Minibinder substitutions against nitrate reductase from Tardiphaga robiniae

Target sequence: MKPNLFLSPRRTKSGYREAVAWIKAETRSALRLDDDTTVSVSELSCSDPGCPDVETVIAVFRPDRKPQISRVHKTITEVTSTDLSNAIDALRFPAPD

Starting binder sequence: EKAFAFAVDEKEMEAALQVAAFVLGVDEEEVRKALEDPGNGGARIMRDRDGLWFEFSVNGKKFKLFFPNPD

All structures and outcomes here were predicted computationally, and none has been tested by experiment.

The first mutant, K62T/K64E, replaced two lysines in the binder's third strand, whose backbones hydrogen-bonded to target Asp48 and Ser45, respectively. In a word, the predicted effect was neutral. Both bonds survived, probably because neither needed a lysine side chain, and new packing on target Phe6 brought no evident gain. The starting design was kept.

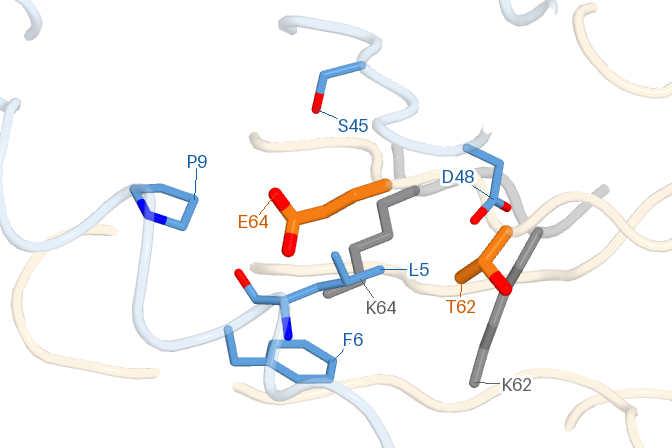
K62T/K64E near target Phe6, Ser45 and Asp48, with old side chains gray, new ones orange and target residues blue. These views use one predicted model apiece and draw its polar contacts as dashes; the text follows the consensus of the predictions, so the two can differ.

A15V/F66P changed binder Ala15, which lay in the first helix against target Phe61, and strand residue Phe66, which packed on target Tyr16 and paired backbones with Glu43. Predicted affinity stood far below that of the starting design. No reliable pose emerged. Proline lacks an amide hydrogen and may have broken the strand pairing, though the valine could also have contributed.

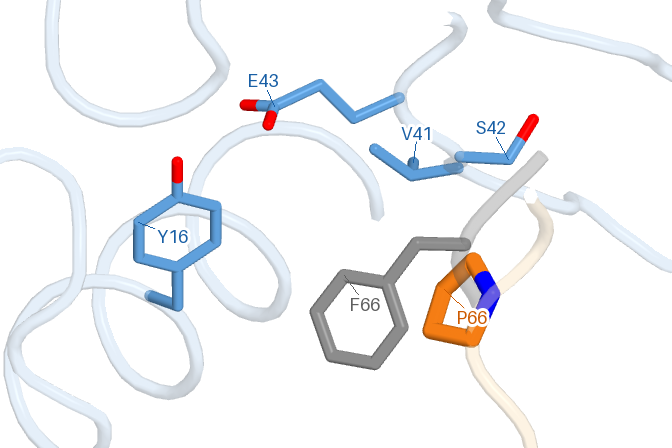
F66P, laid onto the earlier pose, near target Tyr16 and Glu43.

K64T/P68L altered the third strand at Lys64, paired with target Ser45, and Pro68, which touched target Val20 and Ile76. Predicted affinity increased. Thr64 kept the pairing, Leu68 packed on target Tyr16, Arg17 and Val20, and the binder's helix gained contacts with target Val57 and Arg71. Threonine suits strands and leucine offers more hydrophobic surface than proline, so either may have helped. This became the best design so far.

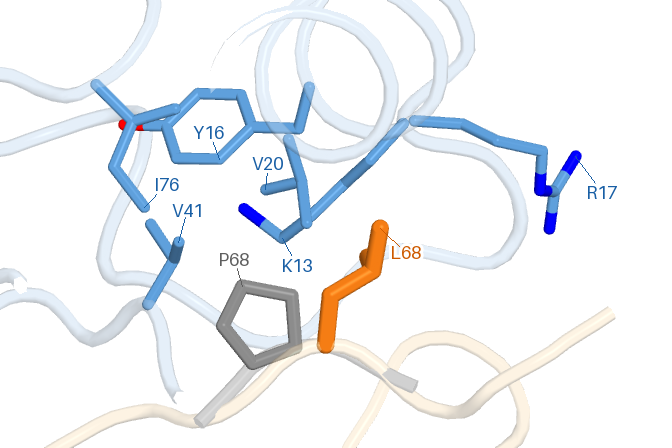
P68L near target Tyr16, Arg17, Val20 and Ile76.

On that background, F63Y/T64A changed binder Phe63, which packed on target Leu44 and Cys46, and the new Thr64 opposite target Ser45. Introducing the pair brought a predicted decline in binding. The local contacts held, but binder Val23 lost target Val57 and Arg71. Alanine's weaker strand preference may have loosened the fit.

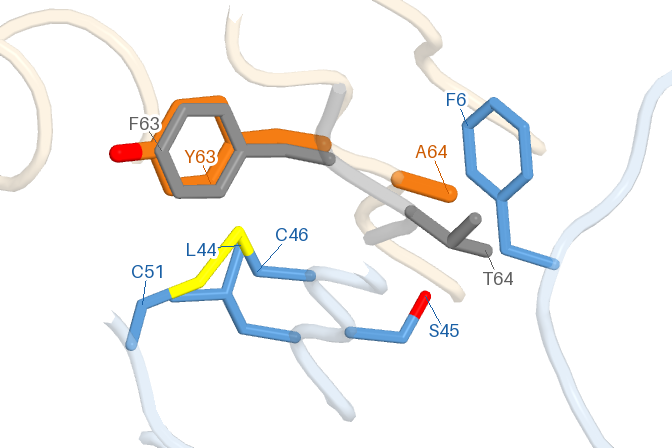
F63Y/T64A near target Phe6, Leu44, Ser45 and Cys46.

Q18R/D71Q replaced helical Gln18, which touched target Phe61 and Pro67, and the binder's C-terminal Asp71, which formed a salt bridge with target Arg17. This mutant was predicted to bind far worse than the best design so far. Arg18 lost target Pro67, and Gln71 only grazed target Arg17. Losing the salt bridge without a replacement may have been part of the cost.

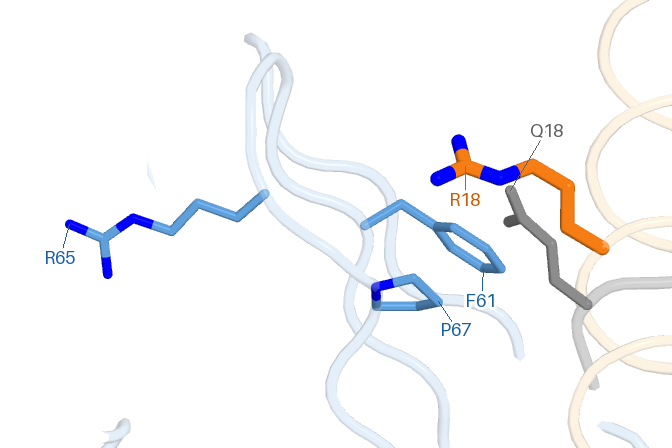
Q18R near target Phe61, Arg65 and Pro67.

Q18R/F63Y combined the same helix substitution with a change to the ring resting on target Leu44 and Cys46. The outcome was a destabilized complex in the prediction. Both positions kept their partners, while packing on target Lys13 and Arg71 was lost elsewhere. Arginine's charge may be unwelcome near target Arg65 and Lys66, but the local contacts did not explain the decline.

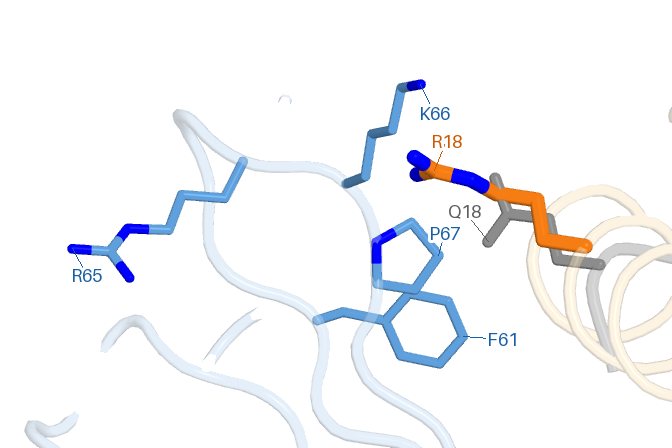
Q18R near target Phe61, Arg65, Lys66 and Pro67.

K62P/F63Y/P70G/D71Q changed both ends of the binder's third strand and tail. Lys62 had hydrogen-bonded through its backbone to target Ser47 and Asp48, Phe63 had packed on target Leu44 and Cys46, Pro70 had no steady partner, and Asp71 had paired with target Arg17. The predicted verdict, in a word, was better. Pro62 traded its hydrogen bonds for packing on target Asp48, and Tyr63 kept the ring's contacts. Gln71 now packed on target Val20 and Val41 and hydrogen-bonded to the Val41 backbone. Flexible Gly70 may have let it reach this site, which it had not occupied alongside Pro70. No single substitution could be credited, and all four were carried forward in the best design so far.

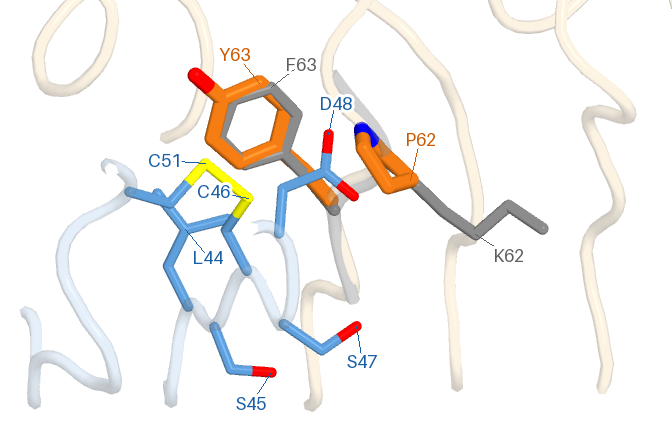
K62P/F63Y near target Leu44, Cys46, Ser47 and Asp48.

Q18R/V19T changed adjacent helix residues, Gln18 on target Phe61 and Pro67, and Val19 on target Val57. Predicted affinity fell far below that of the best design so far. Arg18 lost target Pro67, and Thr19 only brushed the target's sheet. A hydroxyl probably suited this hydrophobic patch poorly.

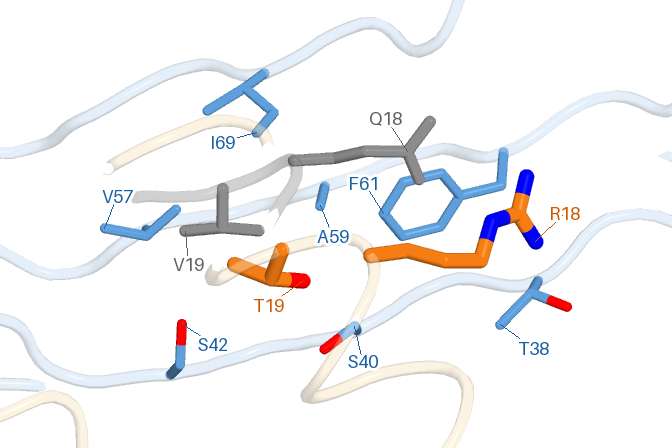
Q18R/V19T near target Val57, Ala59 and Phe61.

R49E/W53D/L65V/F66N replaced loop residue Arg49, which had no steady contact, second-strand Trp53 on target Lys13, Leu65 on target Leu44, and Phe66 on target Tyr16 and Glu43. Predicted affinity decreased sharply. The pose shifted, and binder Asp53 and Asp50 formed salt bridges with target Arg10 and Arg17. These apparently could not make up for the lost aromatic packing.

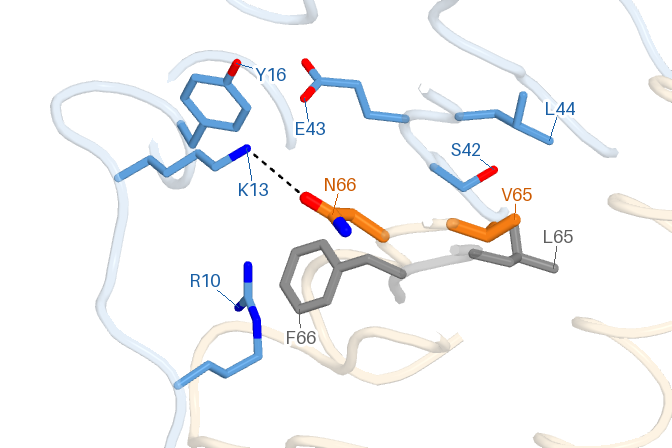
L65V/F66N near target Tyr16, Glu43 and Leu44.

A20L/N59R changed a helix position and a loop position, neither in steady contact with the target. Introducing them weakened predicted binding. Leu20 just reached target Leu44 and Arg59 found no partner, so the contacts offered no explanation.

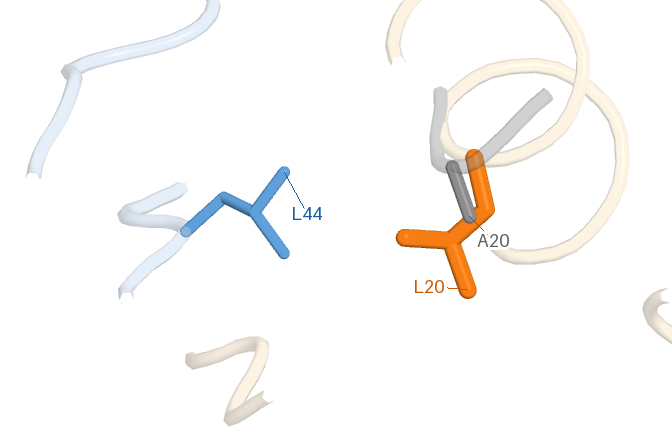
A20L near target Leu44.

F22V/K61R/L65V/L68M altered helical Phe22 on target Ile69 and three strand residues: Lys61 on target Cys51, Leu65 on target Leu44, and Leu68 on target Tyr16, Arg17 and Val20. The mutant was expected to bind far worse. Most of these contacts persisted, but Val65 scarcely reached target Leu44, and packing on target Lys13 disappeared. The two smaller valines may have left the interface underfilled.

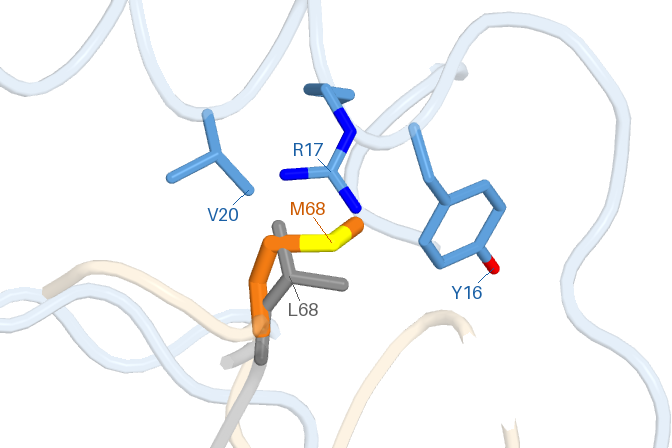
L68M near target Tyr16, Arg17 and Val20.

V23M/F66G replaced helical Val23, which packed on target Leu44, Val57 and Arg71, and removed the binder ring lying on target Tyr16 and Glu43. The modelled complex was less stable. Met23 added target Glu55 but lost a backbone hydrogen bond to Arg71. Gly66 kept only the strand pairing, suggesting that backbone bonds alone were not enough there.

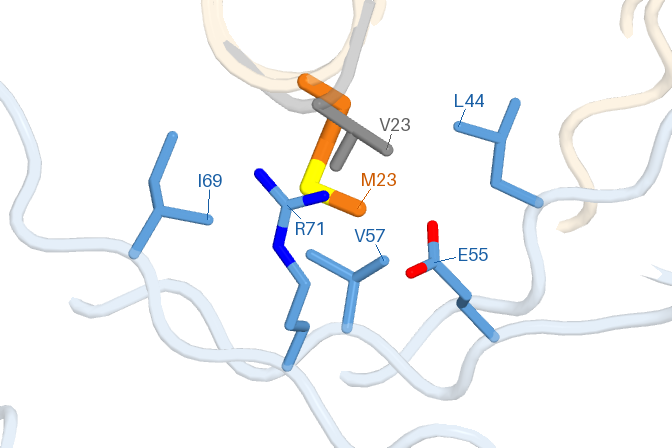
V23M near target Leu44, Glu55, Val57 and Arg71.

Q18S/Q71E changed the binder glutamines touching target Phe61 and Pro67 and target Val20 and Val41, respectively. One word summed up the prediction: worse. Ser18 lost target Pro67, and Glu71 left its site, only skimming target Lys24. Unlike glutamine, a charged glutamate cannot donate a hydrogen bond to a backbone carbonyl, which may explain its departure.

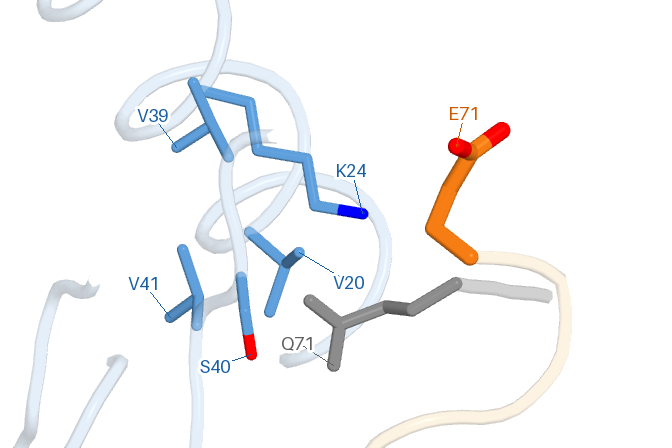
Q71E near target Val20, Lys24 and Val41.

E55T/Q71V altered second-strand Glu55, which had no steady partner, and Gln71 on target Val20 and Val41. Predicted affinity stood below that of the best design so far. Thr55 stayed out of contact and Val71 only grazed target Ser40, probably lacking both glutamine's reach and its amide.

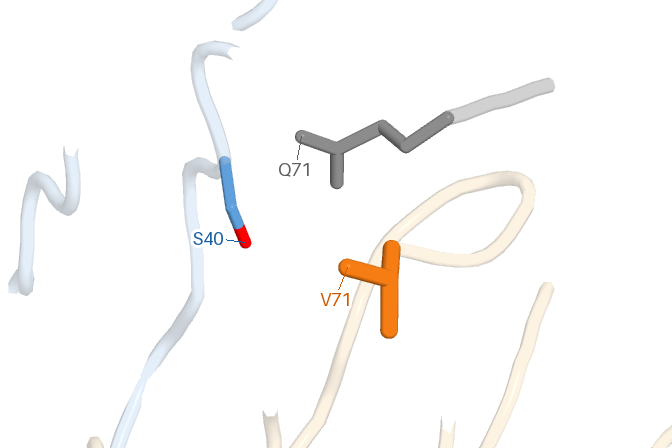
Q71V near target Ser40, with the old binder laid onto the new pose.

Q18Y/M46D/L65F/F66S replaced Gln18 on target Phe61 and Pro67, first-strand Met46 with no steady contact, Leu65 on target Leu44, and Phe66 on target Tyr16 and Glu43. Computed affinity decreased. Tyr18 traded target Phe61 for Ile69, Phe65 added target Ser42, and Ser66 made extra hydrogen bonds but lost target Tyr16. Salt bridges appeared with target Arg11 and Arg17, yet polar gains again seemed a poor exchange for packing.

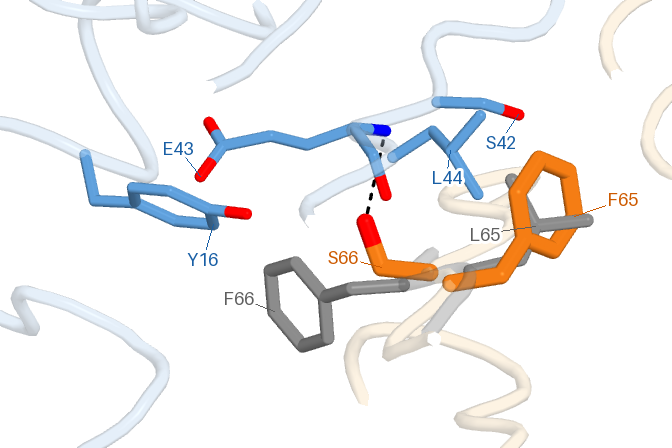
L65F/F66S near target Tyr16, Ser42, Glu43 and Leu44.

K61Q/L68W changed Lys61 on target Cys51 and Leu68 on target Tyr16, Arg17 and Val20. Introducing these substitutions lowered predicted binding. Gln61 kept its contact, while Trp68 exchanged target Arg17 for Ile76, and binder Phe66 lost target Tyr16. The bulky indole may have crowded its neighbor.

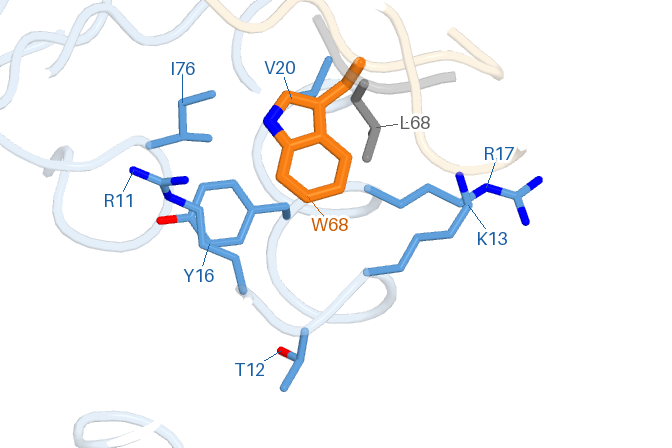
L68W near target Tyr16, Arg17, Val20 and Ile76.

V23F/Y63F/L65A/F66L changed binder Val23, Tyr63 and Leu65, which all touched target Leu44, plus Phe66 on target Tyr16 and Glu43. This mutant was predicted to bind far worse. It had no dependable pose, so disrupted packing around target Leu44 was only a plausible cause.

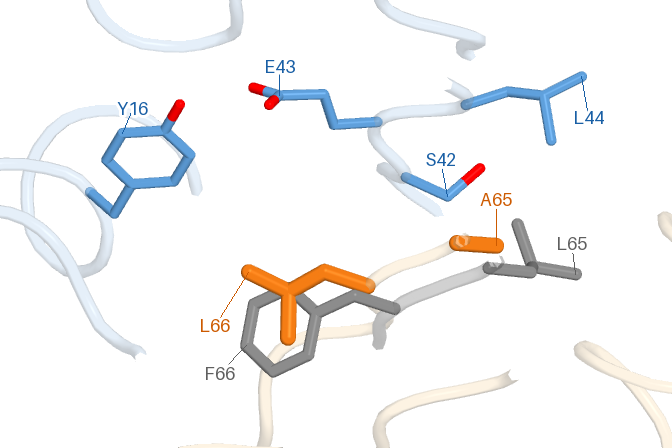
L65A/F66L near target Tyr16, Glu43 and Leu44.

V19K/W53L/L65I/F66L replaced Val19 on target Val57, Trp53 on target Lys13, Leu65 on target Leu44, and Phe66 on target Tyr16 and Glu43. The predicted outcome was a greatly destabilized complex. No pose could be assigned with confidence. Placing lysine against a hydrophobic patch while removing two aromatic rings may have been too costly.

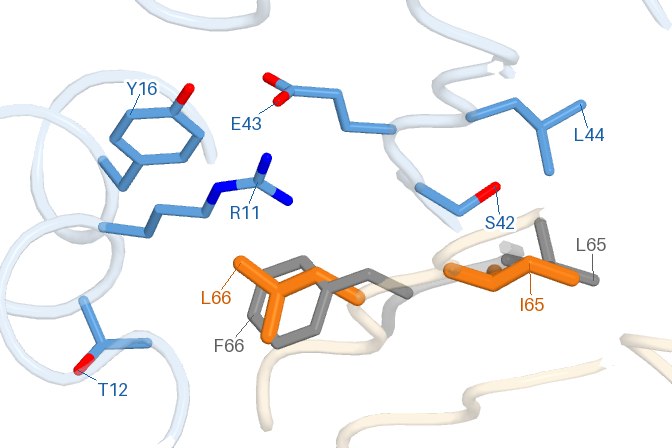
L65I/F66L near target Tyr16, Glu43 and Leu44.

F66N/L68W changed the two strand residues that shared target Tyr16. In a word, predicted binding was worse. Asn66 kept only its backbone pairing, Trp68 lost target Arg17 and Val20, and binder Gln71 lost target Val20 and its hydrogen bond to Val41. The larger ring may have displaced the tail.

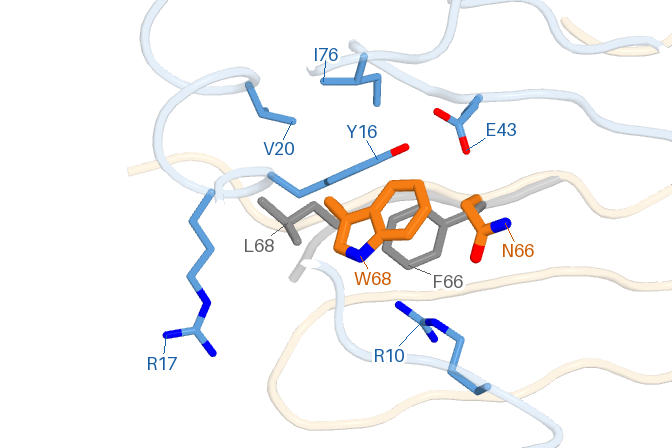
F66N/L68W near target Tyr16, Arg17, Val20 and Glu43.

The best design overall carried K62P/F63Y/K64T/P68L/P70G/D71Q. It was predicted to bind far better than the starting design, with a confidently modelled interface.

Final binder sequence: EKAFAFAVDEKEMEAALQVAAFVLGVDEEEVRKALEDPGNGGARIMRDRDGLWFEFSVNGKPYTLFFLNGQ

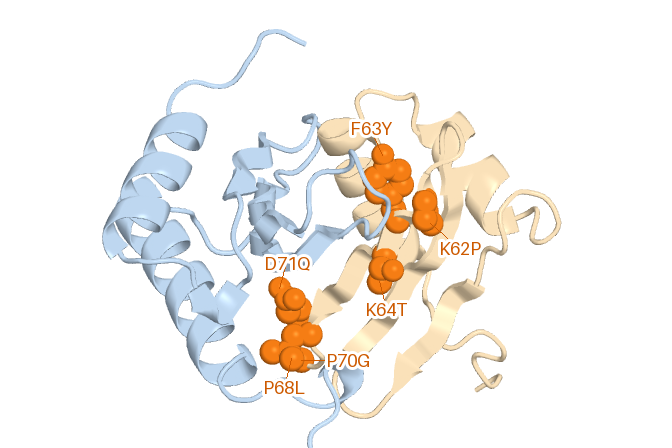
The final complex, with the target pale blue, the binder pale orange and side chains that differ from the start as orange spheres.

The predictions favored a binder strand paired through positions 64 and 66 with target Ser45 and Glu43, with hydrophobic packing on both faces. On one face, they favored an aromatic ring at binder position 63 and leucine at 65 against target Leu44, joined by helical Val19 and Val23 on target Val57, Phe22 on target Ile69, and Ala15 and Gln18 on target Phe61. On the other, they favored binder Phe66 and Leu68 against target Tyr16, with Trp53 on target Lys13. The best combination also had binder Pro62, strand-friendly Thr64, and Gly70 followed by a Gln71 that reached the target's Val41 backbone.

The predictions disfavored mutants with arginine at binder position 18, polar residues at 19, tryptophan at 68, or any tested replacement of Leu65 or Phe66, and new salt bridges did not rescue lost packing. Because every mutant combined substitutions, these preferences remain inferences about the individual positions.